Interviewer: The target is a DUF6173 family protein from Clostridiaceae.

Target sequence: MELNYLNASGKSAVTGNPPLKEILNAIQAFEQNLEEHQEIALKLGGFGQSLTMFAEEIQCINDNMILFKGVSPHGEACTLIQHISQVNFILAAVPKSRDAETARRIKFMI

Starting antibody Fv: VH: EVQLVESGGGLVQPGGSLRLSCATSGYNFNLYYMHWVRQAPGKGLEWVASIDPSSGSTNYNQRFKGRFTISLDKSKRTAYLQMNSLRAEDTAVYYCASSGFDILDYWGQGTLVTVSS VL: DIQMTQSPSSLSASVGDRVTITCRASQSLSGLLSDDLHWYQQKPGKAPKVLISYVPRLVSGVPSRFSGSGSGTDFTLTISSLQPEDFATYYCQHYDNGIFTFGQGTKVEIK

Here is the predicted structure of the unmutated complex.
Amino acid sequence: MELNYLNASGKSAVTGNPPLKEILNAIQAFEQNLEEHQEIALKLGGFGQSLTMFAEEIQCINDNMILFKGVSPHGEACTLIQHISQVNFILAAVPKSRDAETARRIKFMI
Amino acid sequence: EVQLVESGGGLVQPGGSLRLSCATSGYNFNLYYMHWVRQAPGKGLEWVASIDPSSGSTNYNQRFKGRFTISLDKSKRTAYLQMNSLRAEDTAVYYCASSGFDILDYWGQGTLVTVSS
Amino acid sequence: DIQMTQSPSSLSASVGDRVTITCRASQSLSGLLSDDLHWYQQKPGKAPKVLISYVPRLVSGVPSRFSGSGSGTDFTLTISSLQPEDFATYYCQHYDNGIFTFGQGTKVEIK
């Protein structure tokens, strides 16, 4: 899977589809191809800072805002809120955490 | 079942060339970066190169610049390491490995390359 | 160009001992909520396997006697009660801009 749609800070070449739908479709497609013992680490790069979180839920607000809910590597609950024009992250397949019986799969609340 | 199987190791003389193969099965080849990592006898792990099967983009440890080339054949689900101008210090077990991004979570058994006269 | 230095290079300990291994990065690995520092175990004659992904997160199947800590440039792998099966070499690893870097390794020998 190409992550360019998710890492692009510009526009996507999505004909007739809003960028939000394309982002969600890419995440769903990536997840469907994971091994059972693997889950998504959401990796966000910024100006001198990086973030890794393990996404558990995605919500959409006003067609323009995406909320990612999940946990940090320390198990701390976190919420990432992004406007669709600022979406810039990598989906990484990683081994599931020791503490979970099954690998995380994202709930799409859209 | 995920499997990575290296082959092509053996004895080669200094200045010679050798091509290693890593045959993969049991997972979606296009989702995972492929890597070569080597380990000289009694020494630590040394990352050699990576390739993204989806784009063909490569990265190399600068120590091996110009001598080693990673490549792949998608139809065979196989990665390769072409090693040229081999030296005695290139003697090592060569592992292939795969990563979703920054973690090497699948590894092969390794293949031994010995460079000696 | 991030370099990773482990300490000690080797150690001997008895079953039941607490063992501590350090990894020092040449520059900070800190992100907003995470440090992208990973630990691997390699038993003799075997390929490495992941113990910790994104310190301190233990991966599936790893015994609870293993733990990771630290941030920034200084990281620690601890085995709280060393077992005979923990005889292995341990590596820290970081990814930066296409480059994978391993520490030089720490060999743990049982008595």

Designer: All structures and binding outcomes here are computed predictions, not measurements.

Interviewer: Numbering sequentially along the antibody's heavy chain (HC) and light chain (LC), round one pairs HC S54K with LC L33W. What happens?

Designer: It comes out about level with the starting design, which remains the reference. HC position 54 has no stable target contact as serine or lysine. In CDR-L1, tryptophan keeps leucine's packing against target Leu51 and Cys78 and also reaches Met53, without evident benefit.

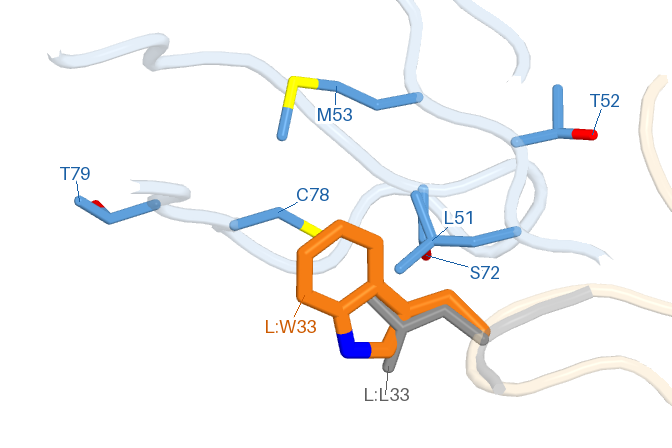
LC L33W, with the old side chain gray, the new one orange and target residues including Leu51, Met53 and Cys78 blue. The close-ups each come from a single predicted structure, whose polar contacts are dashed; the description keeps to bonds found in a majority of the models.

Interviewer: What about HC N28T, in CDR-H1?

Designer: It is computed to be roughly neutral, so the reference stays. Asparagine hydrogen-bonds to target Asn33, whereas threonine only grazes it, and HC Tyr32 loses its packing against target Ala93. Neither contact seems essential.

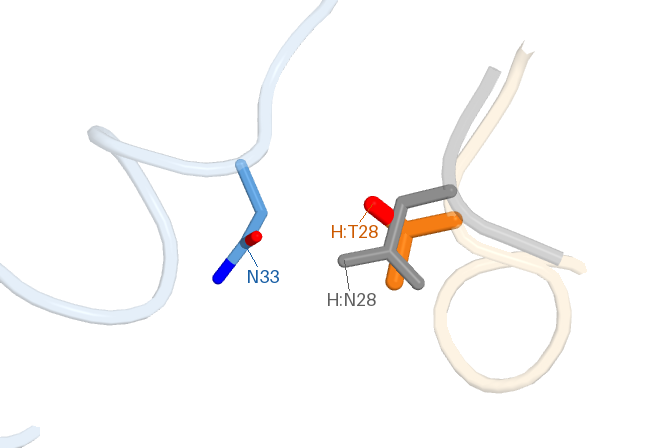
HC N28T beside target Asn33.

Interviewer: Round three combines LC Y54I and V55N in CDR-L2.

Designer: That comes out far behind in the prediction. LC Tyr54 lies against target Thr52, Phe54, Pro73 and Val94, while LC Val55 only brushes Pro73 and His74. The variant cannot be placed reliably. Losing the aromatic ring is a plausible cause, but the mutations aren't separated.

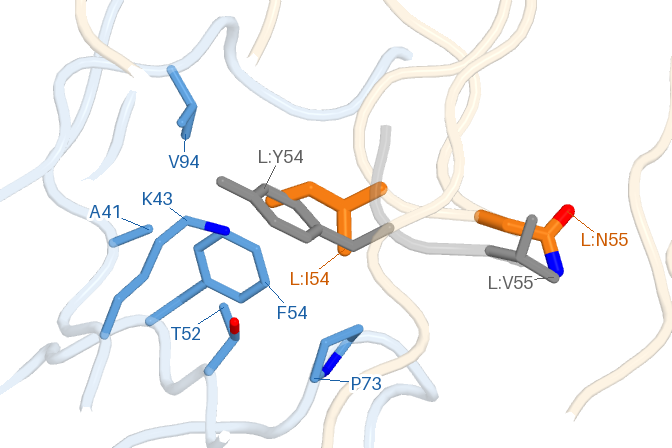
LC Y54I and V55N near target Thr52, Phe54, Pro73 and Val94.

Interviewer: And LC L33N with LC S60G?

Designer: The pair is computed to be favorable and becomes the reference. Asparagine gives up leucine's contact with target Cys78, still rests against Leu51, and hydrogen-bonds to the Thr52 backbone. In CDR-L2, glycine retains only serine's backbone-to-backbone bond with target Lys96.

Nearby, LC Leu32 gains packing against target Ser50, and LC Ser34 gains a hydrogen bond to target Thr52 as LC Asp36 loses one. HC Tyr32 leaves target Ala93. An amide may suit this strand's available backbone, though either mutation could be responsible.

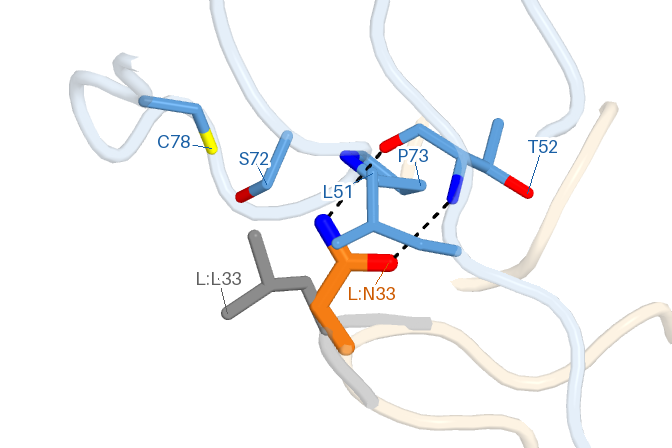
LC L33N near target Leu51, Thr52 and Cys78.

Interviewer: How does LC Y54F fare?

Designer: It comes out behind in the prediction. The reference's tyrosine contacts target Phe54 and Pro73; phenylalanine keeps both and adds Thr52 and Val94. Those contacts don't explain the setback, though it suggests the hydroxyl matters.

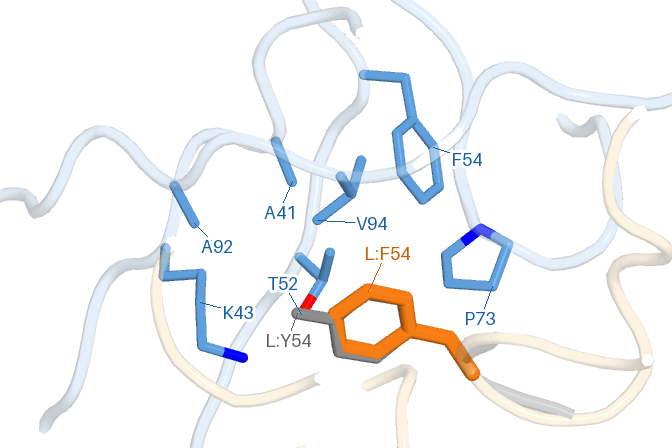
LC Y54F among target Thr52, Phe54, Pro73 and Val94.

Interviewer: Round six is LC L32V, in CDR-L1.

Designer: The prediction is essentially unchanged, and leucine stays. Both residues touch target Gln49, Ser50 and Leu51 and bond backbone to backbone with Ser50, so the shorter side chain apparently suffices.

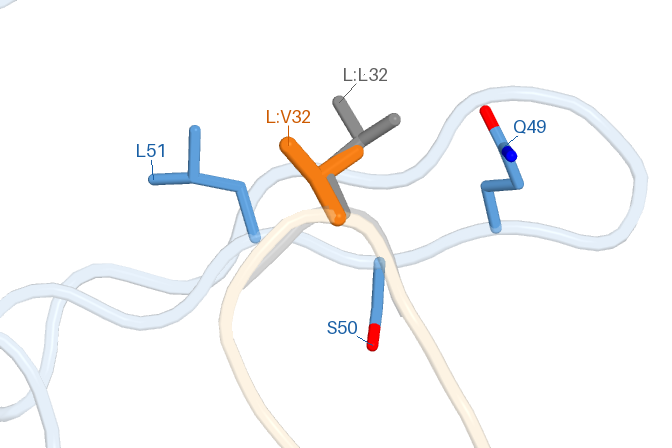
LC L32V alongside target Gln49, Ser50 and Leu51.

Interviewer: What comes of HC L31E plus LC R57T?

Designer: They are computed to be strongly unfavorable. HC Leu31, in CDR-H1, sits against target Phe30 and Asn33. LC Arg57, in CDR-L2, forms a salt bridge with target Glu39, contacts Phe54 and Ser97, and hydrogen-bonds to the Pro95 backbone. No dependable complex emerges for the variant. Putting charge against a hydrophobic ring could hurt, as could removing the salt bridge.

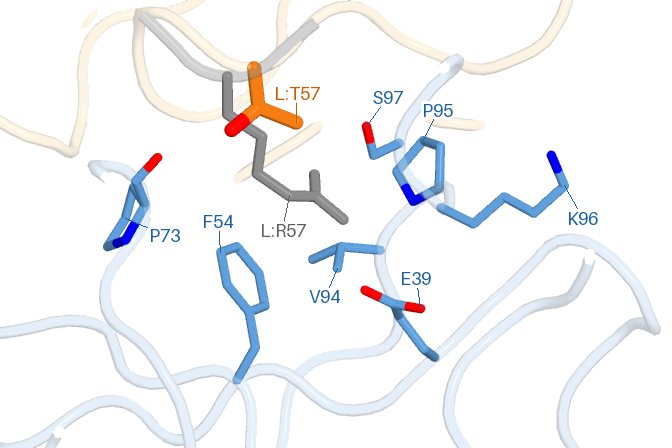
LC R57T near target Glu39, Phe54, Pro95 and Ser97.

Interviewer: Round eight makes HC D105E, in CDR-H3.

Designer: This comes out ahead in the prediction and is the new reference. Glutamate preserves aspartate's hydrogen bonds to target His37 and Gln38 and its contact with Pro95, while adding packing against His37. The extra methylene probably lets the same charge fit more snugly. Packing is lost elsewhere, between HC Val2 and target Glu35 and between LC Leu32 and target Ser50.

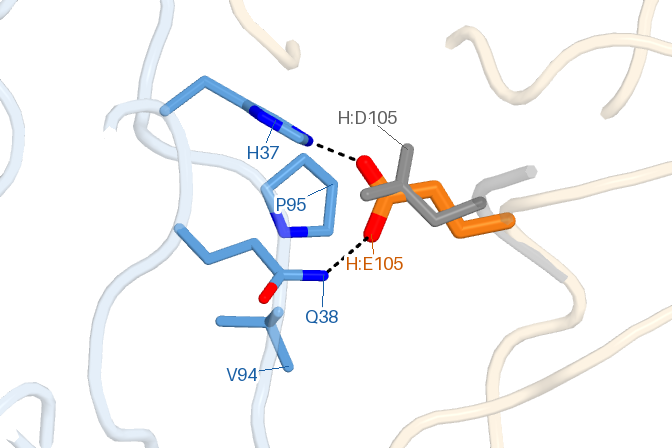
HC D105E beside target His37, Gln38 and Pro95.

Interviewer: What about LC V55E together with LC R57Y?

Designer: In the prediction it falls far behind, with no trustworthy placement. LC Val55 only skims target Pro73 and His74, but LC Arg57 pairs with target Glu39, a salt bridge tyrosine cannot make. That loss may outweigh any relief of repulsion from nearby target Arg104, although the new glutamate could also contribute.

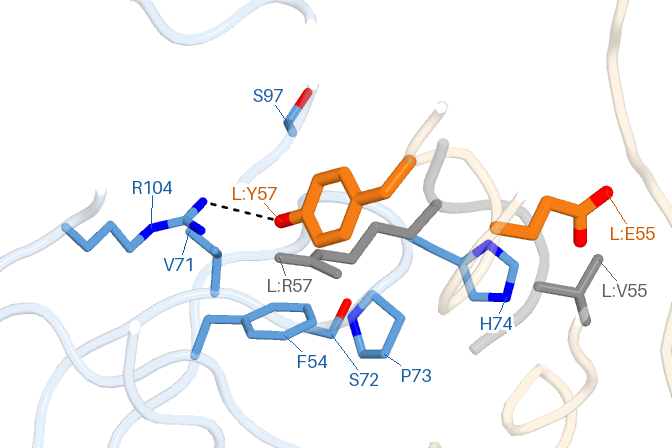
LC V55E and R57Y near target Phe54, Pro73, His74 and Arg104.

Interviewer: And LC D36M, in CDR-L1?

Designer: That single mutation is computed to be highly unfavorable. Aspartate makes a salt bridge with target Lys43 and a hydrogen bond to Ser50. Methionine merely lies against Lys43, which suggests this lysine needs a charged partner more than a hydrophobic neighbor.

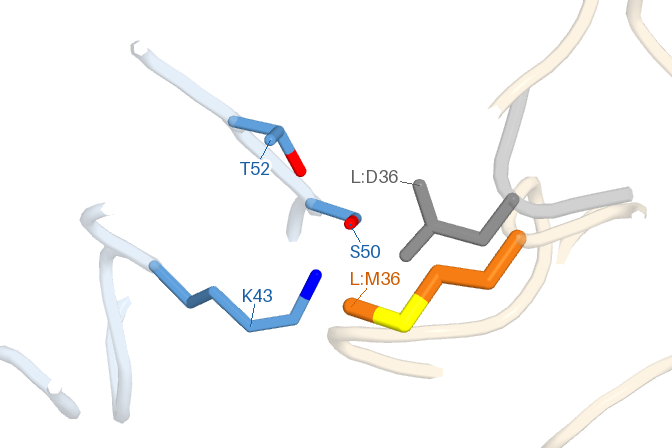
LC D36M with target Lys43, Ser50 and Thr52.

Interviewer: Round eleven brings HC G100W and I103W into CDR-H3.

Designer: They come out well behind in the prediction. In the reference, HC Gly100 lightly meets target Ala92 and Ala93, and HC Ile103 rests on Val94. The variant's position is uncertain, but two bulky indoles may crowd the loop against this strand.

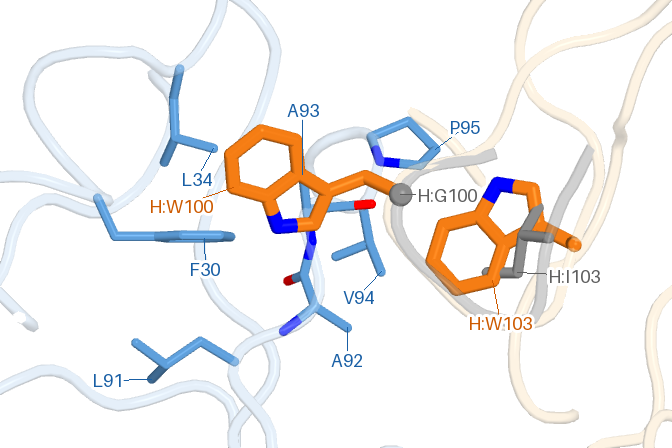
HC G100W and I103W, overlaid on the reference's pose, near target Ala92, Ala93 and Val94.

Interviewer: How do HC I103S and LC N33R do together?

Designer: The combination is computed to be very unfavorable, and no reliable arrangement emerges. Serine would offer target Val94 less hydrophobic surface than isoleucine does. Arginine could disturb asparagine's fit against target Leu51 and the Thr52 backbone. Either might account for the drop.

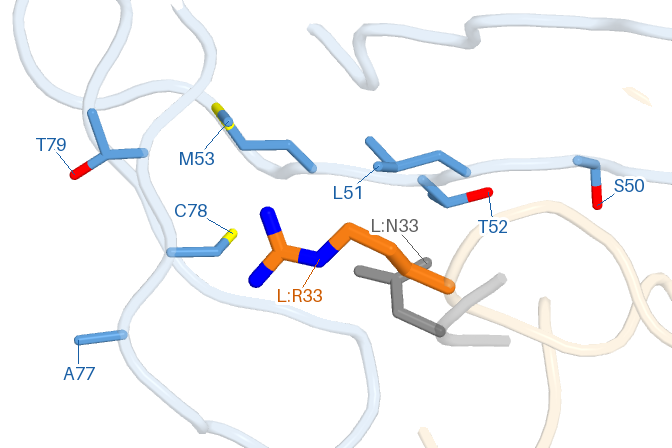
LC N33R, overlaid on the reference's pose, near target Leu51, Thr52 and Cys78.

Interviewer: Next is HC Y32W with LC G31S, each in its chain's first CDR.

Designer: They come out about even, so neither is kept. Tryptophan loses tyrosine's hydrogen bond and packing with target Gln38, only grazing it and Ala93. Serine bonds to the backbone of target Ser50, which glycine scarcely reaches. HC Val2 and LC Leu32 recover their lost packing, while HC Tyr106 stops packing against target His37. The gains and losses may cancel.

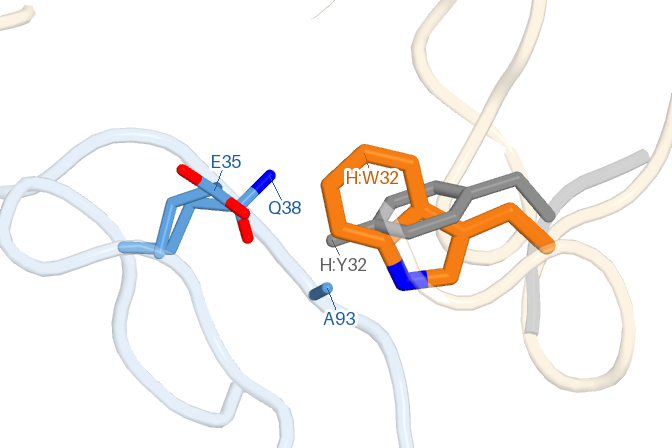
HC Y32W near target Glu35, Gln38 and Ala93.

Interviewer: Round fourteen pairs HC N28S and L31I.

Designer: The prediction puts this pair ahead, making it the reference. Serine keeps asparagine's hydrogen bond to target Asn33 and adds packing there. Isoleucine, like leucine, contacts target Phe30 and Asn33. CDR-H1 may fit this helix more closely, but neither mutation can be credited alone.

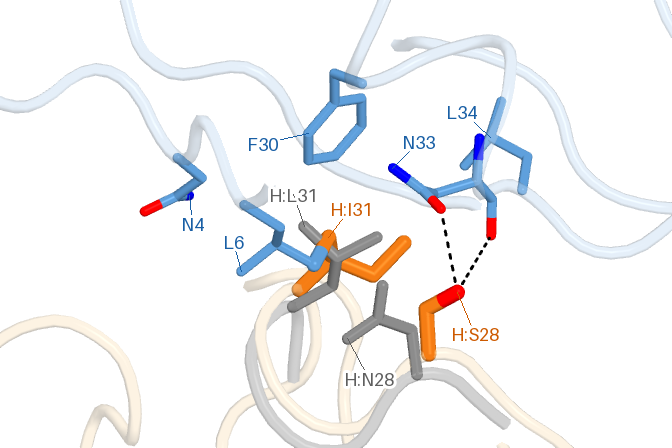
HC N28S and L31I beside target Phe30, Asn33 and Leu34.

Interviewer: What happens with HC D52Y and F101E?

Designer: They are computed to be sharply unfavorable, without a convincing bound structure. HC Asp52, in CDR-H2, has no lasting target contact, whereas HC Phe101, in CDR-H3, nestles against target Lys43, Ile90 and Ala92. Replacing that ring with a charge on a partly hydrophobic surface is the likelier cause.

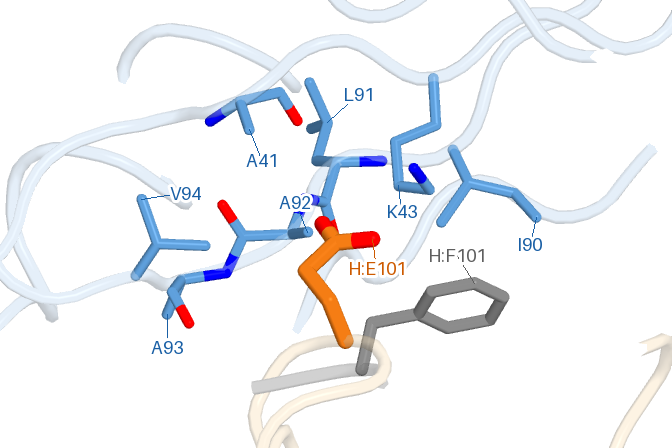
HC F101E, overlaid on the reference's pose, near target Lys43, Ile90 and Ala92.

Interviewer: And HC I31M with LC Y54E?

Designer: That variant comes out behind in the prediction. Methionine keeps isoleucine's contacts with target Phe30 and Asn33 and adds Leu34. Glutamate gains a salt bridge to target Lys43 and a hydrogen bond to Thr52, and still touches Pro73, but loses tyrosine's packing against Thr52 and Phe54.

Elsewhere, HC Ile103 shifts from target Val94 to Pro95, HC Ser28 loses packing with target Asn33, and LC Ser34 loses its bond to target Thr52, while LC Asn33 gains a backbone bond with target Ser50. The new polar contacts may not repay the lost packing.

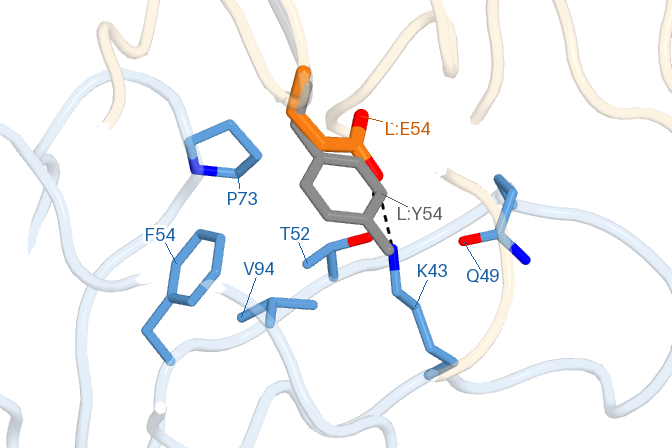
LC Y54E among target Lys43, Thr52, Phe54 and Pro73.

Interviewer: Which design is best overall?

Designer: The round-fourteen reference, carrying HC N28S, L31I and D105E with LC L33N and S60G. It comes out far ahead of the start in the prediction, with a confidently modelled interface.

Its sequence: VH: EVQLVESGGGLVQPGGSLRLSCATSGYSFNIYYMHWVRQAPGKGLEWVASIDPSSGSTNYNQRFKGRFTISLDKSKRTAYLQMNSLRAEDTAVYYCASSGFDILEYWGQGTLVTVSS VL: DIQMTQSPSSLSASVGDRVTITCRASQSLSGLNSDDLHWYQQKPGKAPKVLISYVPRLVGGVPSRFSGSGSGTDFTLTISSLQPEDFATYYCQHYDNGIFTFGQGTKVEIK

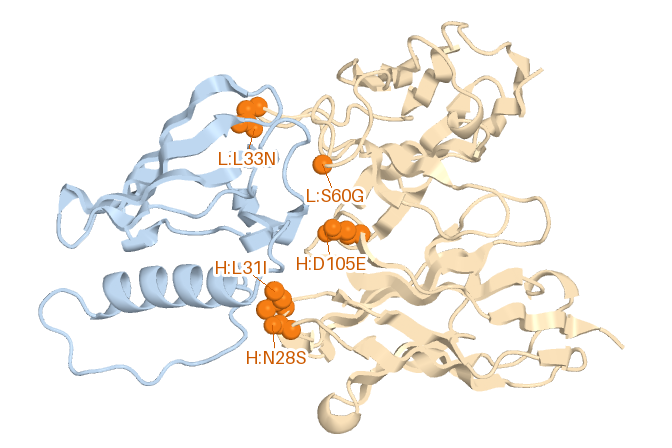
The final complex, with the target pale blue, the binder pale orange and side chains differing from the start as orange spheres.

Interviewer: So what does this target want from a binder?

Designer: The predictions favor matched charges around hydrophobic packing. LC Asp36 and HC Asp102 pair with target Lys43, and LC Arg57 with target Glu39. Aromatic HC Phe101 and aliphatic HC Ile103 cover the target strand from Ile90 to Val94, while LC Tyr54 meets target Phe54 and Pro73. Single mutations support aspartate at LC 36, tyrosine at LC 54, and glutamate at HC 105, facing target His37 and Gln38.

Paired mutations favor small, polar HC Ser28 with branched HC Ile31 against the target's helix, and backbone-bonding LC Asn33 with LC Gly60. The predictions argue against making LC Asp36 hydrophobic or replacing LC Tyr54. Less directly, they discourage removing LC Arg57 and putting polar residues or oversized rings where CDR-H3 packs on the strand. Extra contacts alone don't ensure better predicted binding; the favored designs keep the salt bridges and central packing while refining the fit around them.